The target is acylphosphatase.

Target sequence: MSADLLSVDFEVFGKVQGVFFRKYTQSEAKKLGLVGWVRNTAAGTVQGRVQGPGDQVRQMQEWLKTTGSPQSRIVQAQFTNEQKVQALDFTDFQVVRT

Starting nanobody binder, numbered sequentially along the chain: DVQLVESGGGLVQPGGSLRLSCAASGRTSSTYDYGWFRQAPGKEREFIGAILLGVGRAYYALSEKGRFTISRDNSKNTLYLQMNSLRPEDTAVYYCAAIKNGRISDPSYYDYWGQGTLVTVSS

The two are predicted to dock like this:
Amino acid sequence: MSADLLSVDFEVFGKVQGVFFRKYTQSEAKKLGLVGWVRNTAAGTVQGRVQGPGDQVRQMQEWLKTTGSPQSRIVQAQFTNEQKVQALDFTDFQVVRT
Amino acid sequence: DVQLVESGGGLVQPGGSLRLSCAASGRTSSTYDYGWFRQAPGKEREFIGAILLGVGRAYYALSEKGRFTISRDNSKNTLYLQMNSLRPEDTAVYYCAAIKNGRISDPSYYDYWGQGTLVTVSS
Repeated sequence: MSADLLSVDFEVFGKVQGVFFRKYTQSEAKKLGLVGWVRNTAAGTVQGRVQGPGDQVRQMQEWLKTTGSPQSRIVQAQFTNEQKVQALDFTDFQVVRT
Repeated sequence: DVQLVESGGGLVQPGGSLRLSCAASGRTSSTYDYGWFRQAPGKEREFIGAILLGVGRAYYALSEKGRFTISRDNSKNTLYLQMNSLRPEDTAVYYCAAIKNGRISDPSYYDYWGQGTLVTVSS
């Protein structure tokens, strides 16, 4: 139960590009011991995938919904493909260019 | 260090319209974005919408289905709330507020607030 690994896709809407959001997302994920990736989209949002222990994934989700980087203004964070996984698909948390 | 002054409130009949203004000033006012809230008697502050200048658009609470429009005059650093088809349920004190970081629909993330302007919708 407490050892469950979760995988969650996310997309964050608002003033989230040009405010170092991806850098702070990477930093927060690393602080929580989570792996995955984050990128800017052409639609002006930030999207990615986060994986790790369920409690830490839930903390990351709360950060994405309420806080983000210091200059970000968050309209909404959407989460999809929430599922248990048997193993992590990544070894770190990376900012993806594109 | 942002000061916000709302104006334009008053008494209006059901079906009427009002345009509220919010003048923003202060040393750091240009680093903030602004939103509108309202508070009816006995209720919590309710998010109406906000305009995010860097994104270039306004965002509205889902409950505000097309009767209200937010705009901004950057030359005067003034935010507007156009309210149409007003109903008695719209009676409230209307506030503008400034946010630098956080969830735009949550009043706890707004750093500065105006004193409010009363809108009364009554026949």

All binding outcomes here are predictions, drawn from computed structures of the complex rather than from measurements.

## Trial 1: Tyr59 and Arg103

Q: What does Tyr59Ile/Arg103Leu do to the binder's affinity for the target?

A: It lowers predicted affinity sharply. In the starting design, our first reference, Tyr59 in CDR2 rests against target Val75, and Arg103 in CDR3 makes a backbone hydrogen bond with target Thr66. The variant has no reliable binding pose, and the loss cannot be assigned to either mutation alone. Neither is kept.

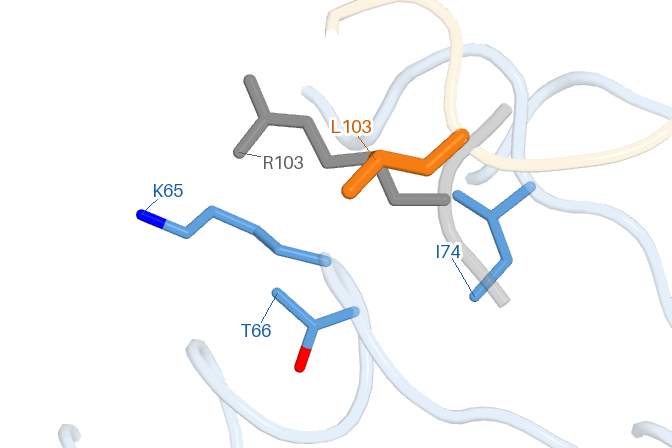
Arg103Leu near target Lys65, Thr66 and Ile74, with the old side chain gray, the new one orange and target residues blue. In every panel, a dashed line is a polar contact in that particular model; some don't hold up in repeat predictions, and the text doesn't count them.

## Trial 2: Ile104

Q: Would Ile104Leu be a gain or a loss for binding?

A: A predicted loss, so Ile104 stays. This CDR3 residue lies against target Arg73, Ile74 and Val75 and pairs its backbone with Ile74. Leucine leaves the binder without a dependable pose. The two side chains are equal in size but branch differently, which suggests that shape matters here.

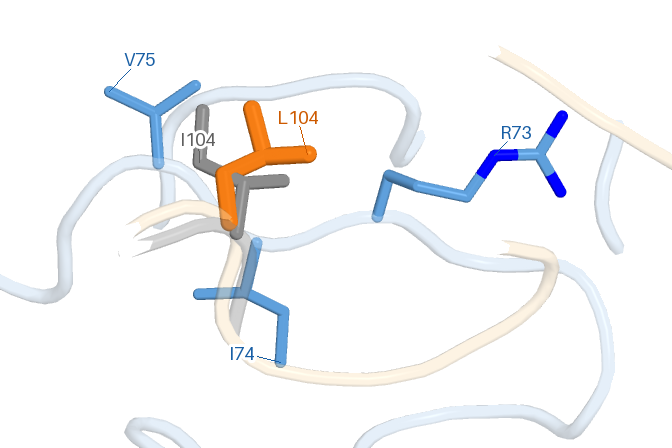
Ile104Leu beside target Arg73, Ile74 and Val75.

## Trial 3: Asn101

Q: In which direction does Asn101Pro shift affinity?

A: Steeply downward in the prediction, and the reference stands. Asn101 in CDR3 hydrogen bonds to the target backbone at Thr67, Ser69 and Ser72 and touches Pro70. The variant cannot be placed with confidence. Proline has no polar side chain and restricts the backbone, either of which could spoil the fit.

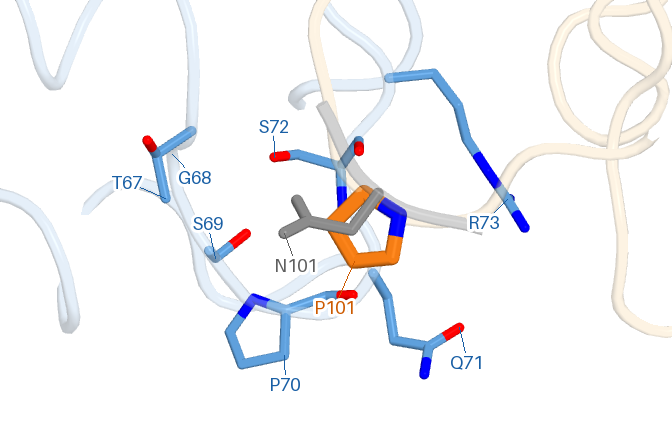
Asn101Pro laid onto the reference pose, beside target residues Thr67 through Arg73.

## Trial 4: Val55 and Asn101

Q: Does Val55Leu/Asn101Arg strengthen the binder's hold on the target?

A: Yes, modeled binding is stronger, and this becomes the reference. Arg101 trades asparagine's hydrogen bonds for one to the backbone of target Gly68, and lies along Ser69 and Pro70. In CDR2, Val55 sits against target Lys15, whereas Leu55 only grazes Gly14 and Lys15. Arginine's long reach may suit the target loop, but the two mutations' effects are not separated.

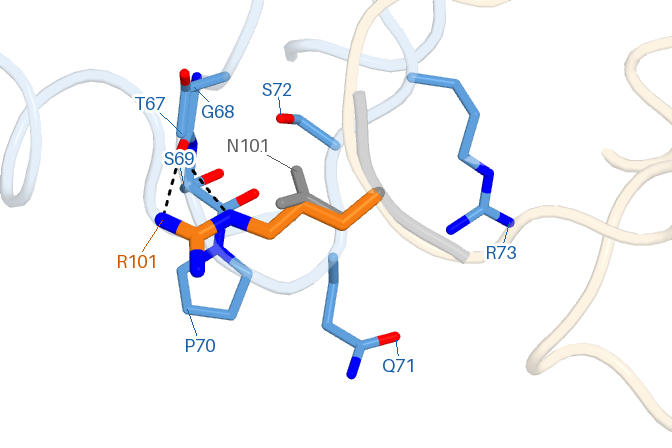
Asn101Arg beside target residues Thr67 through Arg73.

## Trial 5: Ser30

Q: Does Ser30Asp strengthen binding to the target?

A: No, predicted binding stays about the same, and Ser30 remains. Both serine and aspartate at this CDR1 position only brush target Lys15 and Arg73. The added negative charge is probably too peripheral to gain much from those positive side chains.

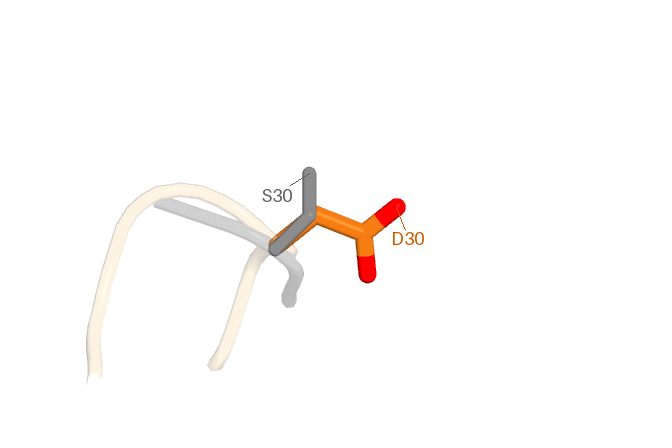
Ser30Asp, with no target residue close enough to be drawn.

## Trial 6: Leu55

Q: Would Leu55Trp hurt how this binder sticks to the target?

A: Yes, it is predicted to hurt, so Leu55 stays. Like leucine, tryptophan makes only glancing contact with target Gly14 and Lys15. The large ring finds no extra packing, though the contacts do not explain why it does worse.

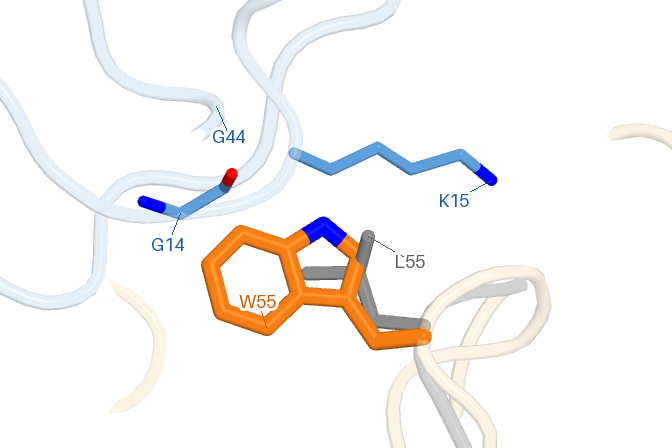
Leu55Trp near target Gly14, Lys15 and Gly44.

## Trial 7: Arg101 and Gly102

Q: What does Arg101Gly/Gly102Val do to affinity?

A: It greatly lowers computed affinity, and both mutations are dropped. In the reference, Arg101 contacts target Gly68 through Pro70, while Gly102 in CDR3 pairs its backbone with target Ser72 and Ile74. No convincing pose emerges for the variant. Removing arginine's contacts, crowding the backbone pairing with valine, or both could be responsible.

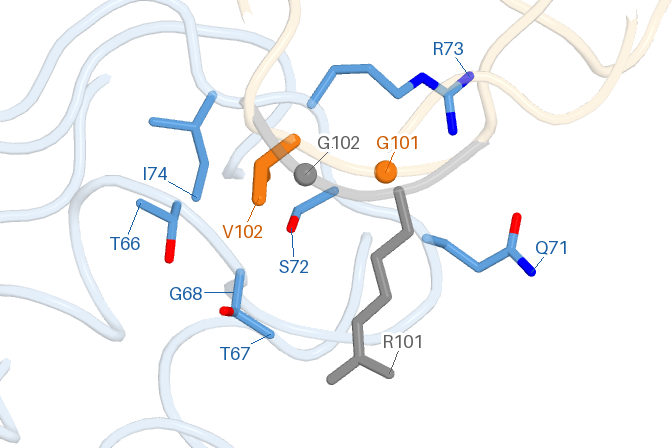
Arg101Gly/Gly102Val laid onto the reference pose, near target Gly68, Ser72 and Ile74.

## Trial 8: Leu52 and Tyr59

Q: Would Leu52Thr/Tyr59Ile be a gain or a loss for binding?

A: A large predicted loss, leaving the reference unchanged. These CDR2 residues supply packing, Leu52 against target Gly14 and Arg73, and Tyr59 against Val75. Smaller replacements may fail to cover that surface, but the variant's pose is uncertain and neither mutation is tested alone.

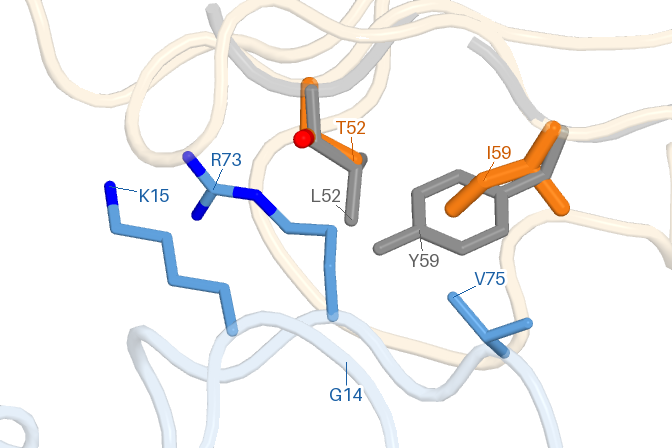
Leu52Thr/Tyr59Ile laid onto the reference pose, near target Gly14, Lys15, Arg73 and Val75.

## Trial 9: Arg103

Q: Which way does Arg103Ser move affinity?

A: Upward; predicted affinity rises, and Ser103 joins the reference. Both residues touch target Thr66 and share a backbone hydrogen bond with it. Arginine, however, also puts a positive charge close to target Lys65. Serine probably helps by removing that repulsion while preserving the useful contacts.

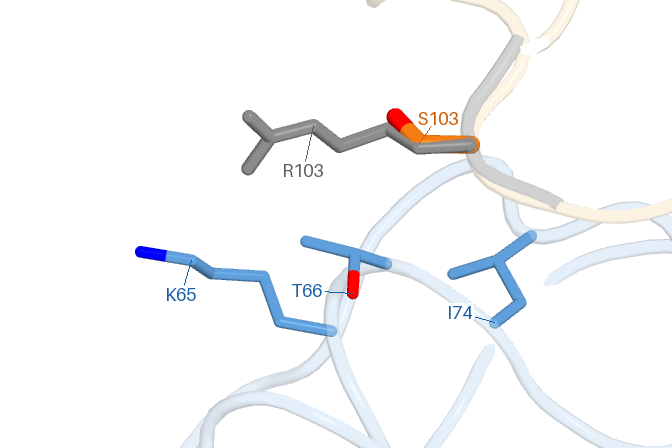
Arg103Ser near target Lys65, Thr66 and Ile74.

## Trial 10: Ile99 and Gly102

Q: Does Ile99Leu/Gly102Pro tighten the binder's grip?

A: No, modeled binding gets much weaker, and neither mutation is kept. Position 99 in CDR3 loses its faint contact with target Arg73. Pro102 touches target Thr67 and retains the backbone bond to Ile74 but loses the one to Ser72, consistent with proline's missing amide hydrogen.

The pose also shifts. Binder Leu52 and Tyr59 gain packing around target Lys15, but Thr31 and Lys100 lose their hydrogen bonds to target Arg73, and Arg101 loses its bond to Gly68. Proline is a plausible cause, although its effect is not isolated.

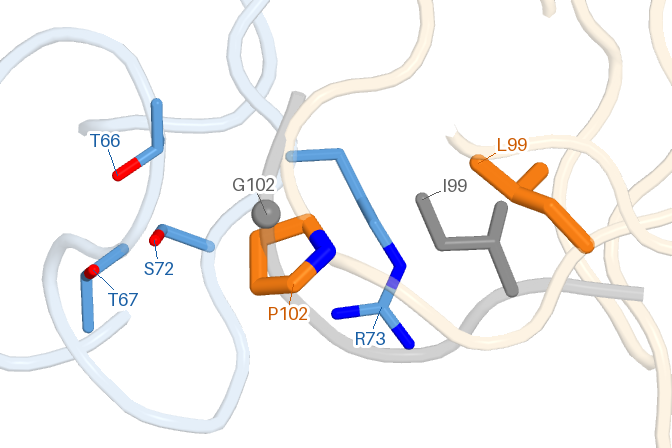
Ile99Leu/Gly102Pro near target Thr66, Thr67, Ser72 and Arg73.

## Trial 11: Ile104

Q: Does Ile104Asn strengthen binding?

A: No, predicted binding is far weaker, so Ile104 stays. Asparagine puts a polar amide where isoleucine fits against the target strand from Arg73 to Val75, and no trustworthy pose results. Together with the leucine result, this suggests a need for both hydrophobicity and a particular shape.

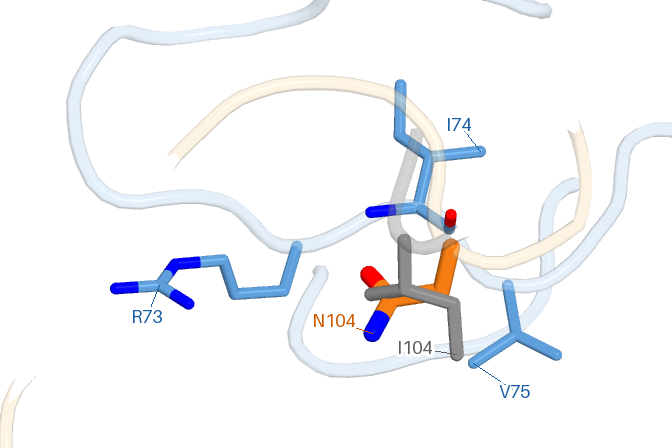
Ile104Asn beside target Arg73, Ile74 and Val75.

## Trial 12: Tyr59 and Gly102

Q: Would Tyr59Ala/Gly102Trp hurt binding?

A: Yes, it is predicted to hurt badly, and the reference holds. Alanine removes the ring that meets target Val75, while tryptophan adds bulk where the binder's backbone pairs with target Ser72 and Ile74. Either could explain why the variant has no well-defined pose.

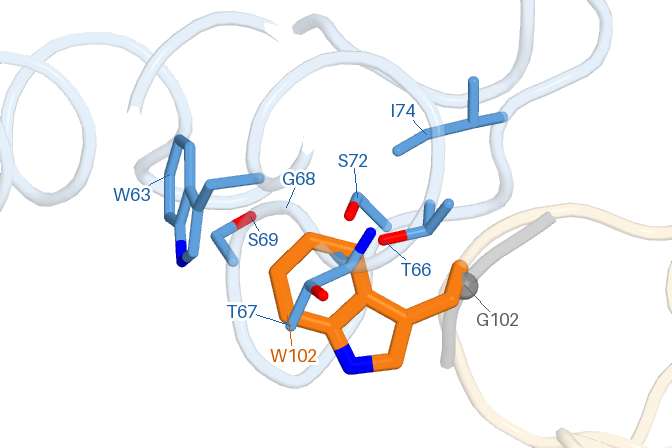
Gly102Trp laid onto the reference pose, near target Trp63, Thr66, Ser72 and Ile74.

## Trial 13: Tyr109

Q: What does Tyr109Phe do to affinity?

A: Nothing meaningful; predicted affinity holds steady, and Tyr109 is retained. This CDR3 tyrosine leans on target Thr66 and Thr67 and hydrogen bonds to Thr67. Phenylalanine keeps the packing without the bond, so the ring appears to matter more than the hydroxyl.

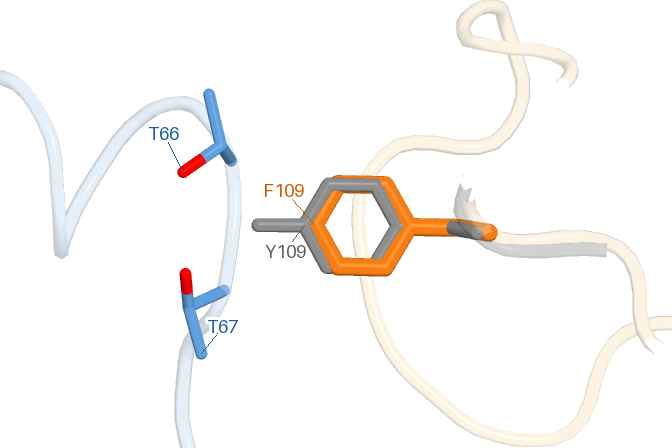
Tyr109Phe beside target Thr66 and Thr67.

## Trial 14: Asp33

Q: Would Asp33Asn be a gain or a loss?

A: A large loss in predicted binding, so Asp33 stays. This CDR1 aspartate forms a salt bridge with target Arg73. With asparagine, similar in shape but neutral, the bridge disappears and the binder adopts a different pose, with Asn33 just grazing target Thr91. The charge pair appears to anchor the binder's orientation.

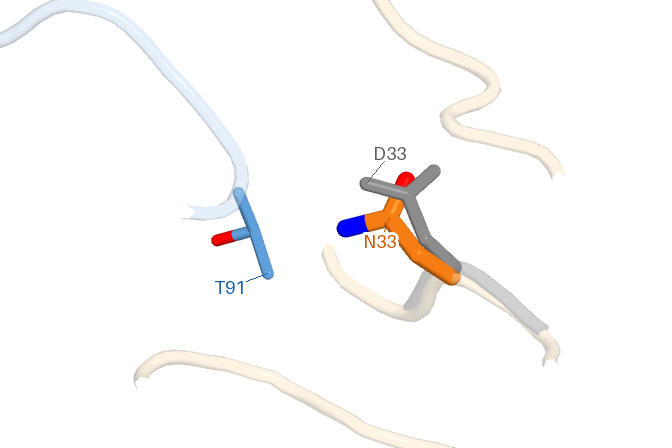
Asp33Asn near target Thr91, with the reference binder laid onto the new pose.

## Trial 15: Tyr32

Q: In which direction does Tyr32Glu shift affinity?

A: Upward, according to the prediction, and Glu32 enters the reference. Tyr32 in CDR1 has no consistent target contact, and glutamate only just reaches target Arg73. Longer-range attraction to that positive charge may help, but direct contacts explain little of the gain.

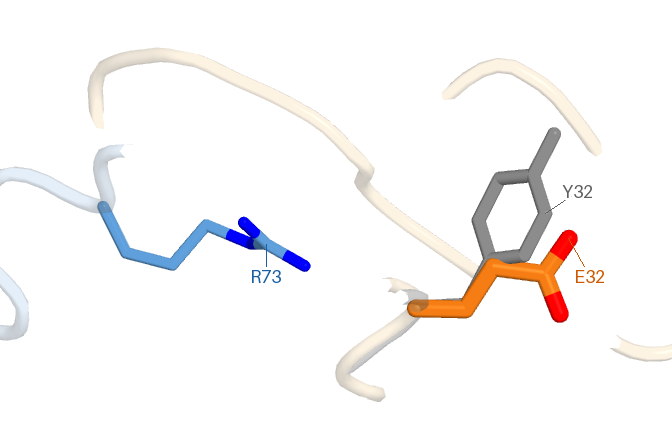
Tyr32Glu near target Arg73.

## Trial 16: Gly102

Q: Does Gly102Arg strengthen the binder's hold?

A: No, computed binding gets far weaker, and Gly102 stays. Glycine's backbone bonds to target Ser72 and Ile74 give way to an uncertain pose. Because this mutation comes alone, it shows that position 102 is sensitive in itself, probably because such close backbone pairing leaves little room for a side chain.

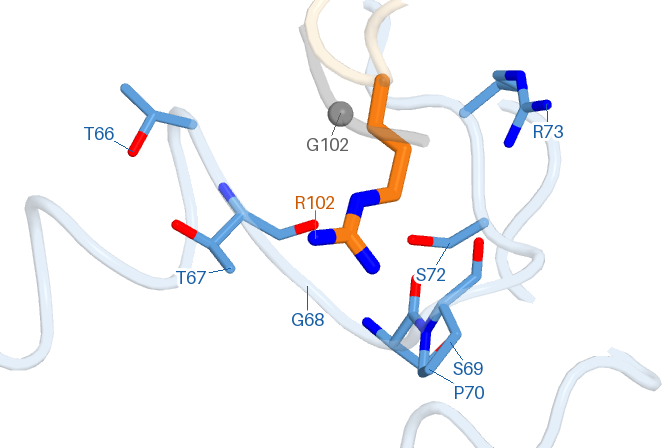
Gly102Arg near target Thr66 through Pro70, Ser72 and Arg73.

## Trial 17: Ser103

Q: Would Ser103Arg hurt how the binder sticks?

A: Yes, it is expected to hurt, so Ser103 remains. The contacts with target Thr66 persist, but arginine again sits close to target Lys65. This mirrors trial 9 and supports charge repulsion as the explanation.

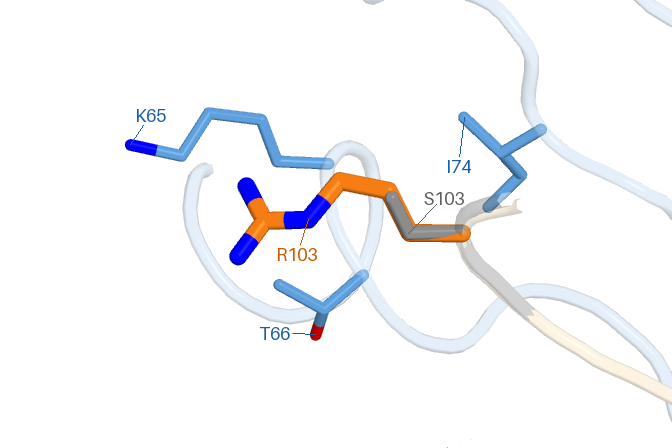
Ser103Arg near target Lys65, Thr66 and Ile74.

## Trial 18: Lys100

Q: Would Lys100Glu weaken binding to the target?

A: Yes, predicted binding falls sharply, and Lys100 is kept. Either residue at this CDR3 position hydrogen bonds through its backbone to target Arg73. With glutamate, binder Ile99 gains packing against Arg73, while Ile104 loses its packing against target Ile74. A subtle loop rearrangement may be involved, but these changes do not readily explain so large a drop.

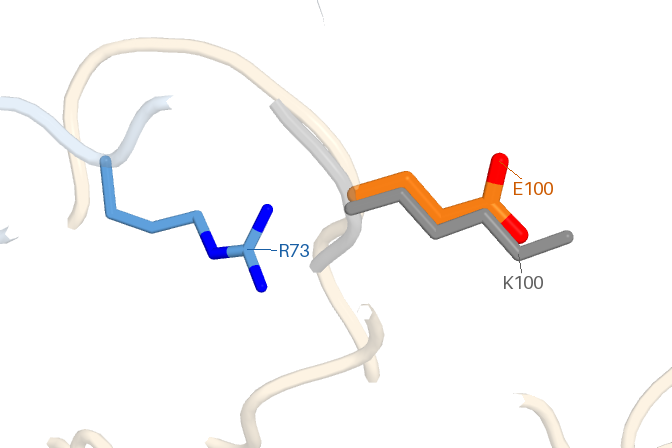
Lys100Glu beside target Arg73.

## What this target wants

The best design carries Tyr32Glu/Val55Leu/Asn101Arg/Arg103Ser. It is predicted to bind far better than the starting nanobody, with a confidently modeled interface.

Final sequence: DVQLVESGGGLVQPGGSLRLSCAASGRTSSTEDYGWFRQAPGKEREFIGAILLGLGRAYYALSEKGRFTISRDNSKNTLYLQMNSLRPEDTAVYYCAAIKRGSISDPSYYDYWGQGTLVTVSS

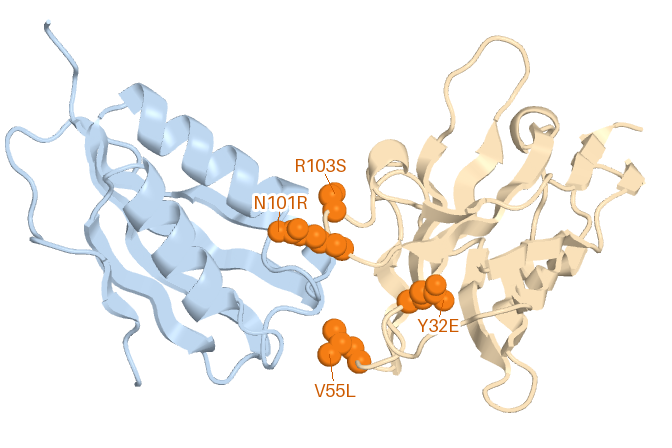
The final complex, with the target pale blue, the binder pale orange and side chains that differ from the start as orange spheres.

The predictions favor a binder whose CDR3 backbone pairs with target Thr66, Ser72 and Ile74. That arrangement does best with glycine at binder position 102, isoleucine at 104, and small, neutral serine at 103, near target Lys65. Binder Arg101 follows the target loop from Gly68 to Pro70, and an aromatic ring at 109, tyrosine or phenylalanine, covers target Thr66 and Thr67.

Target Arg73 is the other focus. It forms a salt bridge with binder Asp33, hydrogen bonds to the backbones of Thr31 and Lys100, and rests against Leu52. The predictions favor negative charge at binder positions 32 and 33, but placement matters: it adds nothing at 30 and costs heavily at 100. Binder Leu55 and Tyr59 complete the packing against target Lys15 and Val75, though their individual contributions remain unresolved.

The predicted changes to avoid are any side chain at 102, proline at 101, arginine at 103, a reshaped or polar residue at 104, tryptophan at 55, glutamate at 100 and loss of the charge at 33.